# Side-chain preferences of a minibinder against a CheX-like domain

The target was a chemotaxis phosphatase CheX-like domain-containing protein from Pseudomonadota.

Target sequence: MIISPNARDSLERMAVQGLRDAFARPDGGLPDVARVDDPGQGAGSHMVVLMIVSNHLRLVMALHVPDTAASRAYFVPQGLPAGTAAERDRVFRDALSERGNMCCGMVNRALGRFFRHTGMSTPHTIDSRSGPHLRALPHQHLAHFELAAGDAVIVRASLCVDAHEPLDFDWHDEAPAETAGELELF

Starting minibinder, 65 residues: MSEKEEIIKYYFIIDLNFVDALLKLNMLIENFKLSEESRKELKNMAEDIEKGRKKLKKIVKKLLK

Co-folded model of the target and the binder:
Amino acid sequence: MIISPNARDSLERMAVQGLRDAFARPDGGLPDVARVDDPGQGAGSHMVVLMIVSNHLRLVMALHVPDTAASRAYFVPQGLPAGTAAERDRVFRDALSERGNMCCGMVNRALGRFFRHTGMSTPHTIDSRSGPHLRALPHQHLAHFELAAGDAVIVRASLCVDAHEPLDFDWHDEAPAETAGELELF
Amino acid sequence: MSEKEEIIKYYFIIDLNFVDALLKLNMLIENFKLSEESRKELKNMAEDIEKGRKKLKKIVKKLLK
Repeated sequence: MIISPNARDSLERMAVQGLRDAFARPDGGLPDVARVDDPGQGAGSHMVVLMIVSNHLRLVMALHVPDTAASRAYFVPQGLPAGTAAERDRVFRDALSERGNMCCGMVNRALGRFFRHTGMSTPHTIDSRSGPHLRALPHQHLAHFELAAGDAVIVRASLCVDAHEPLDFDWHDEAPAETAGELELF
Repeated sequence: MSEKEEIIKYYFIIDLNFVDALLKLNMLIENFKLSEESRKELKNMAEDIEKGRKKLKKIVKKLLK
């Protein structure tokens, strides 16, 4: 197996920690993150994709947000002026993109402990119908996660990893610390 | 799989391959000593790829109408 069990588990821990950090509530509450079998199949979702590459791997993270009252309440900043539906959609997508940047920035930093040079894309919106086609990308590992705040599903996320050579490393998430502040997550 | 679903699949794959190329171009620009001319040429290639991505998106939107 080109991705060892330790590397597979480490990549998933990086993704889960990135999701927790990026989607922490202003009051410090953290979302529950769980593995799921599927990125979600509901219509009316928004999808944002980021990529991290090195000589050793290509990692794609996709964030798939159901368009529900709960997810919009989670992402739309309070106090913004009421706008047209199109303006509210743009604010929603921009907020999702920012959270994706934060998540993947943490993952990119974590990968930097094991790989000398990595590059991370800016977030880009892709047609939400593309979610089922993540499987068509070259990969040795594909995992899906669901973020919930209380009883509400907020985000579905996918981790798609293509290893260019054998990967074996062991990464464990750190407790929140002064050195892991928000500025280091980009 | 319907024809529209196949078009969406190809668009997704092609666009992500463009992103991969953009990232690798940026790594060449940032991690190696380059002449100013070579740096400019690589940045121009990156801009051309980004223009291609925008054009592809417009074409695919028309195909899916």

All structures and effects on binding were predicted computationally, and none was measured.

## The middle and C-terminal end of helix 1

In the first round, D20G was predicted to be highly unfavorable for binding relative to the starting design. Binder D20 had formed a salt bridge with target R58 and rested against M51, whereas the glycine variant could not be placed reliably on the target. Glycine removes the charge and tends to destabilize helices, so either effect may have contributed. The starting sequence remained the working design.

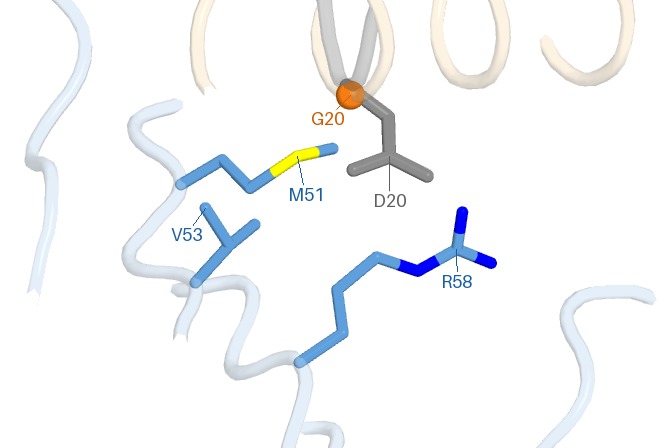
D20G overlaid on the earlier pose near target M51, V53 and R58, with the old side chain in gray, the new residue in orange and target residues in blue. Only one of the repeated predictions is pictured each time, with dashes for its possible hydrogen bonds; the description keeps to bonds found in a majority of the models.

L23M was assessed next, and the verdict was a predicted loss. Binder L23 had sat among target M51, V53 and the loop residues G119, M120 and S121. Methionine no longer touched G119, and binder L16 lost contact with target M51. A flexible, unbranched chain presumably filled this site less snugly than leucine.

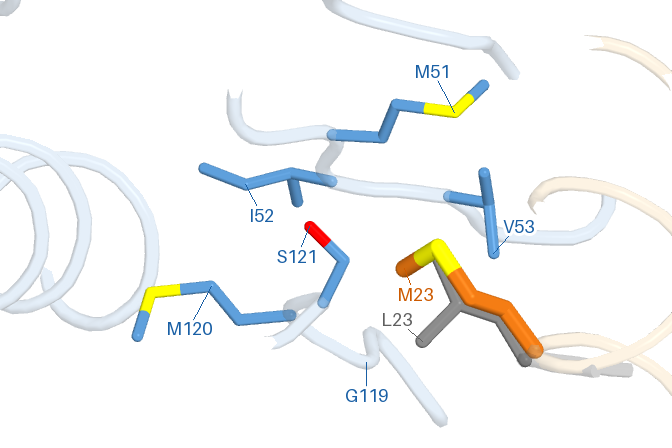
L23M among target M51, V53 and G119 to S121.

Next to the working design, the N31H variant was expected to bind about equally well. Histidine stayed against target H117, as asparagine had, and added a hydrogen bond to it. That bond brought no evident benefit, and N31 was retained.

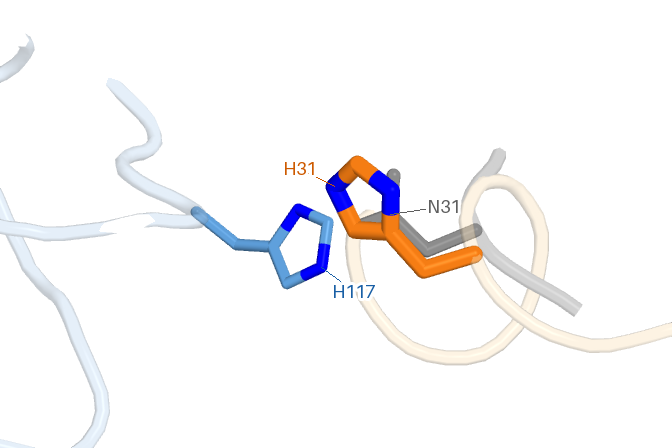
N31H beside target H117.

The mutation L23F was computed to be strongly unfavorable for binding. Leucine's fit between the target's M51 strand and G119 to S121 loop gave way to an uncertain binding mode. The rigid ring was probably too bulky for this space.

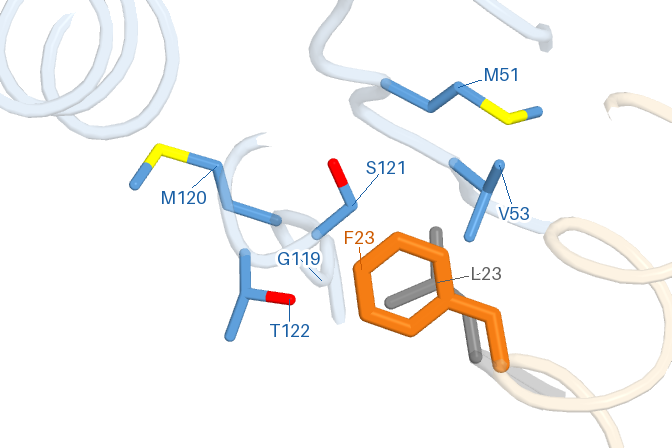
L23F with target M51, V53 and G119 to T122.

For M27R, the computed verdict was neutral. Binder M27 had touched only target H117, while arginine also reached T118 and G119 and hydrogen-bonded to the T118 backbone. The cost of partly burying a charge may have offset these additions, and the mutation was not kept.

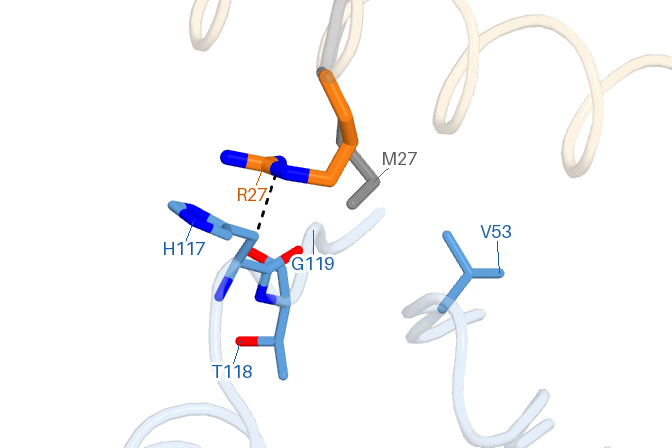
M27R near target V53, H117, T118 and G119.

## The N-terminal half of helix 1

Compared with the working design, the F12D variant was predicted to bind far worse. Binder F12 had lain against target M47, I126, S130, H133, L134 and L137, a largely nonpolar patch where strands meet a helix. With aspartate, no dependable complex emerged, consistent with the penalty of putting a short, charged group there.

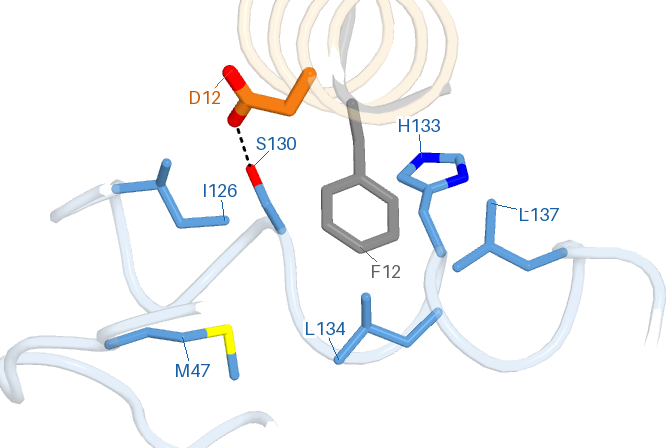
F12D with target M47, I126, S130, H133, L134 and L137.

F12Q was also highly unfavorable for modelled binding. Glutamine is uncharged and longer than aspartate, yet it too left the binder without a well-defined position. Charge alone therefore seemed insufficient to explain the previous round, and loss of the large hydrophobic ring was the likelier common cause.

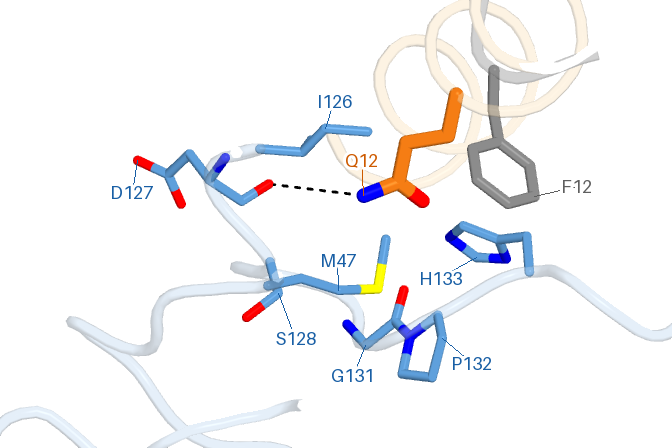
F12Q with target residues including M47, I126, D127 and H133.

Evaluation of L16K returned a large predicted loss. Binder L16 had contacted target M51 and L137, and the lysine variant could not be docked with confidence. Its charge plausibly suited neither these nonpolar partners nor the nearby target R58. The working design was still the starting sequence.

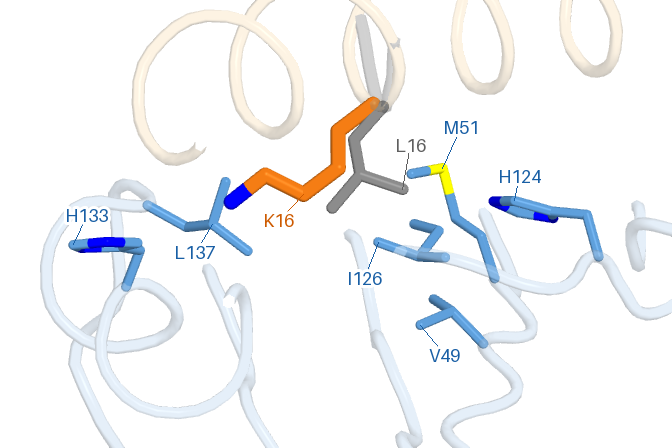
L16K overlaid on the earlier pose, with target residues including V49, M51, I126 and L137.

## The target's H117 loop and neighboring strands

Relative to the working design, the M27I variant was expected to bind better. Where methionine had met only target H117, isoleucine also engaged V53, T118 and G119, and binder F32 came against H117. Arginine had reached the same loop without benefit, which suggested that compact, nonpolar packing extending to V53 made the difference. M27I was carried forward.

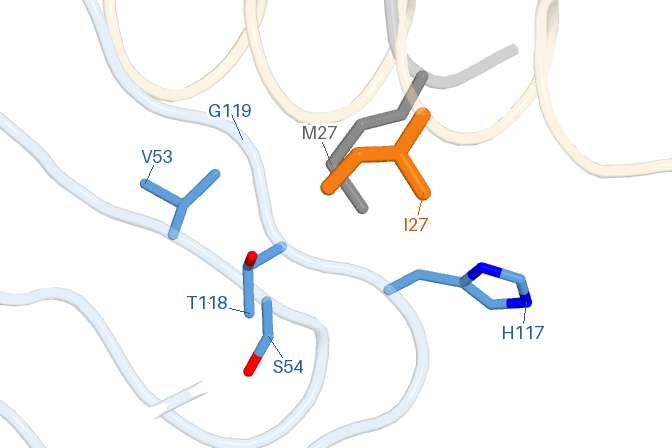
M27I with target V53, S54 and H117 to G119.

On this background, L16V was predicted to be favorable for binding. Valine preserved leucine's contacts with target M51 and L137 and added R58. Elsewhere, binder I8 gained target S130 and binder Y11 gained target I126, while binder D20 parted from target M51. The smaller side chain, still nonpolar unlike lysine, may have let the helix settle differently. L16V joined the working design.

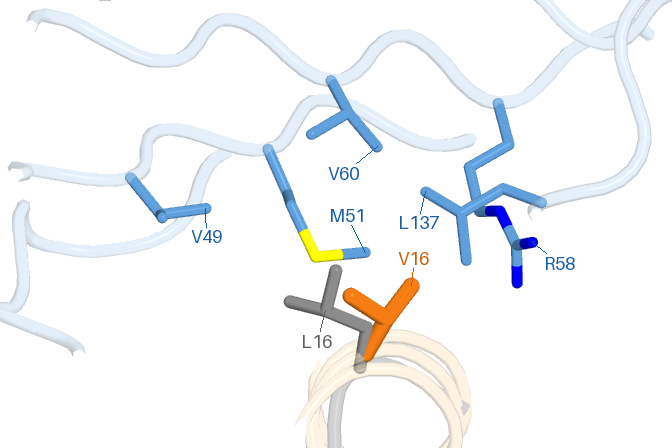
L16V among target V49, M51, R58, V60 and L137.

D15F was then assessed, with a computed gain as the verdict. Binder D15 had only grazed target H124 and I126, whereas phenylalanine packed against both and against V49. Replacing a carboxylate with a ring probably covered this strand surface more effectively. Binder V19 and R53 also picked up contact with target H124, and binder K24 hydrogen-bonded to target H164, although binder M1 and Y11 released target H133 and I126, respectively. D15F was adopted.

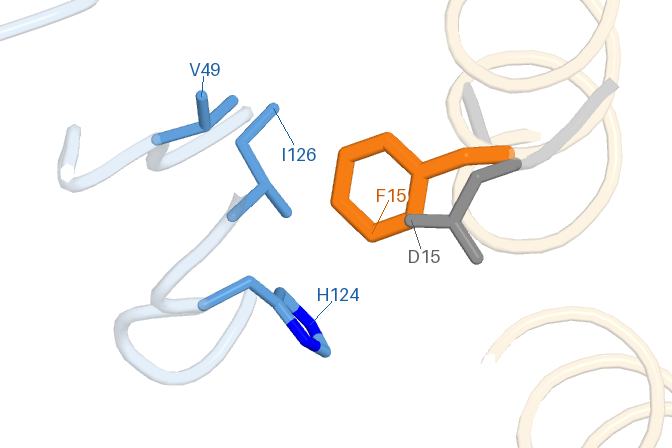
D15F beside target V49, H124 and I126.

Set against the updated working design, the N31Y variant was modelled to bind about as well. Binder N31 by now made a hydrogen bond to target H117. Tyrosine kept only the packing, and the bond from binder K24 to target H164 also disappeared. Neither bond appeared decisive, and asparagine stayed.

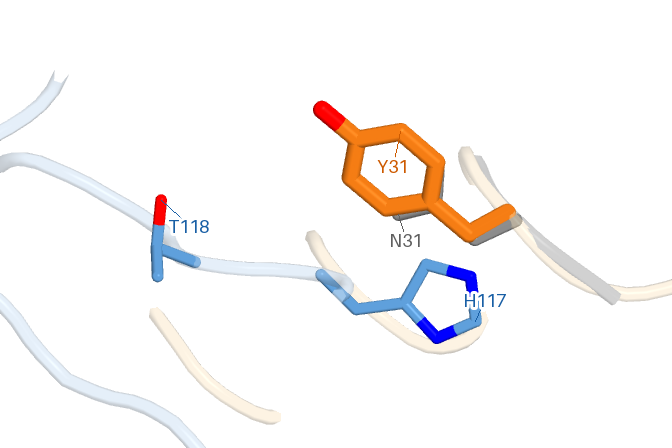
N31Y near target H117 and T118.

V16I was neutral for predicted binding. Isoleucine retained target M51, R58 and L137 and extended to V60, while binder K24 again lost its bond to target H164. The site apparently accepted either β-branched side chain, and valine was kept.

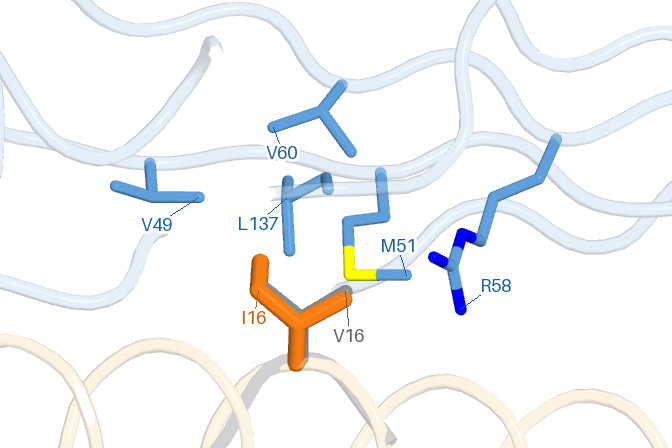
V16I among target V49, M51, R58, V60 and L137.

L23F was evaluated again, now alongside the adopted mutations, and gave a large predicted loss. Phenylalanine held leucine's contacts with target V53 and G119 to S121 but lost M51. Binder I27, a helical turn away, also separated from target V53, T118 and G119. The ring thus seemed to disrupt its neighbor's packing as well as fitting poorly itself, and leucine remained.

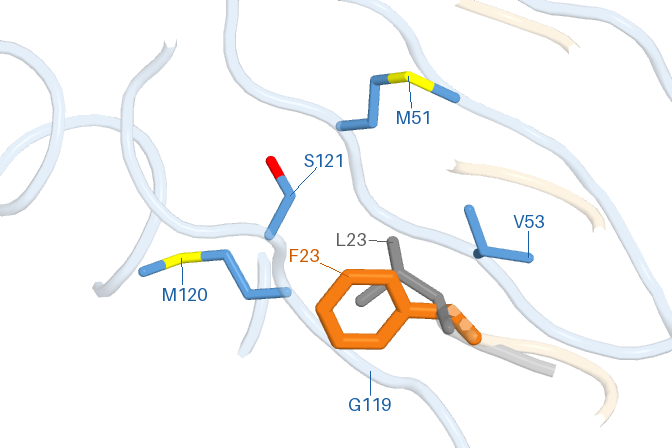
L23F with target M51, V53, G119, M120 and S121.

## Helix 2 and the wider interface

Next to the working design, the K57T variant was expected to bind about equally well. Binder K57, on helix 2, had hydrogen-bonded to the backbone of target T125, and threonine made no persistent contact. The bond therefore appeared dispensable, but the mutation offered no advantage and was not adopted.

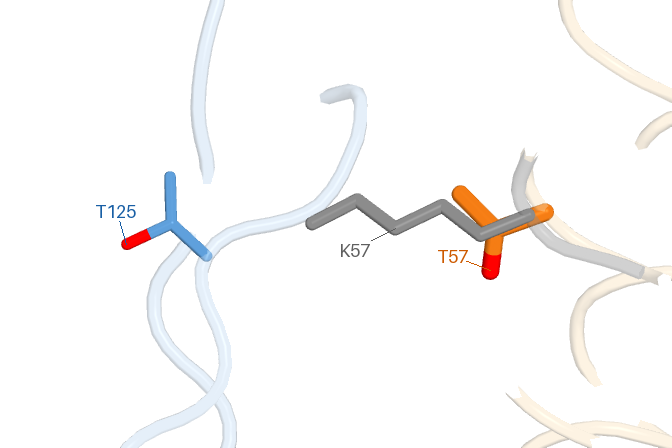
K57T near target T125.

The best design of the series was D15F+L16V+M27I. It was predicted to bind far better than the starting design, and its interface was modelled with confidence.

Final sequence: MSEKEEIIKYYFIIFVNFVDALLKLNILIENFKLSEESRKELKNMAEDIEKGRKKLKKIVKKLLK

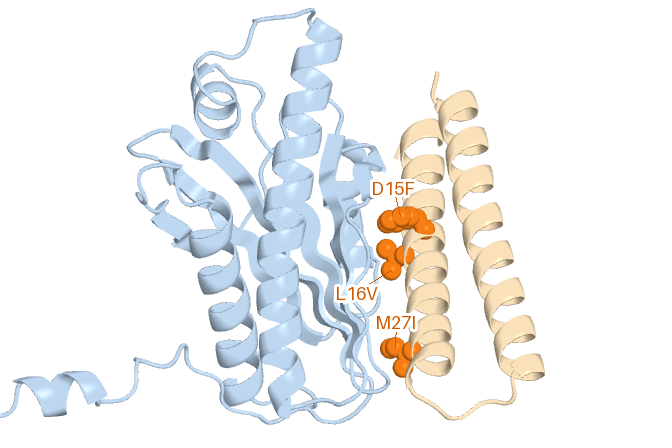
The final complex, with the target in pale blue, the binder in pale orange and the side chains changed by D15F+L16V+M27I as orange spheres.

Taken together, the predictions favored a closely fitted hydrophobic face along binder helix 1. Aromatic rings suited position 12, against target I126 and the H133 helix, and position 15, over target V49, H124 and I126. Valine or isoleucine suited position 16 beside target M51 and L137. Leucine was preferred at position 23 and isoleucine at position 27, both bridging target V53 and the adjacent loop. Among these nonpolar residues, the predictions favored keeping binder D20 paired with target R58.

The changes to avoid were polar replacements for the ring at binder position 12, lysine at 16, glycine at 20, and methionine or especially phenylalanine at 23. Positions 31 and 57 tolerated the mutations tested. Gaining or losing peripheral hydrogen bonds made little difference to predicted binding, which improved when nonpolar side chains matched the size and shape of their sites.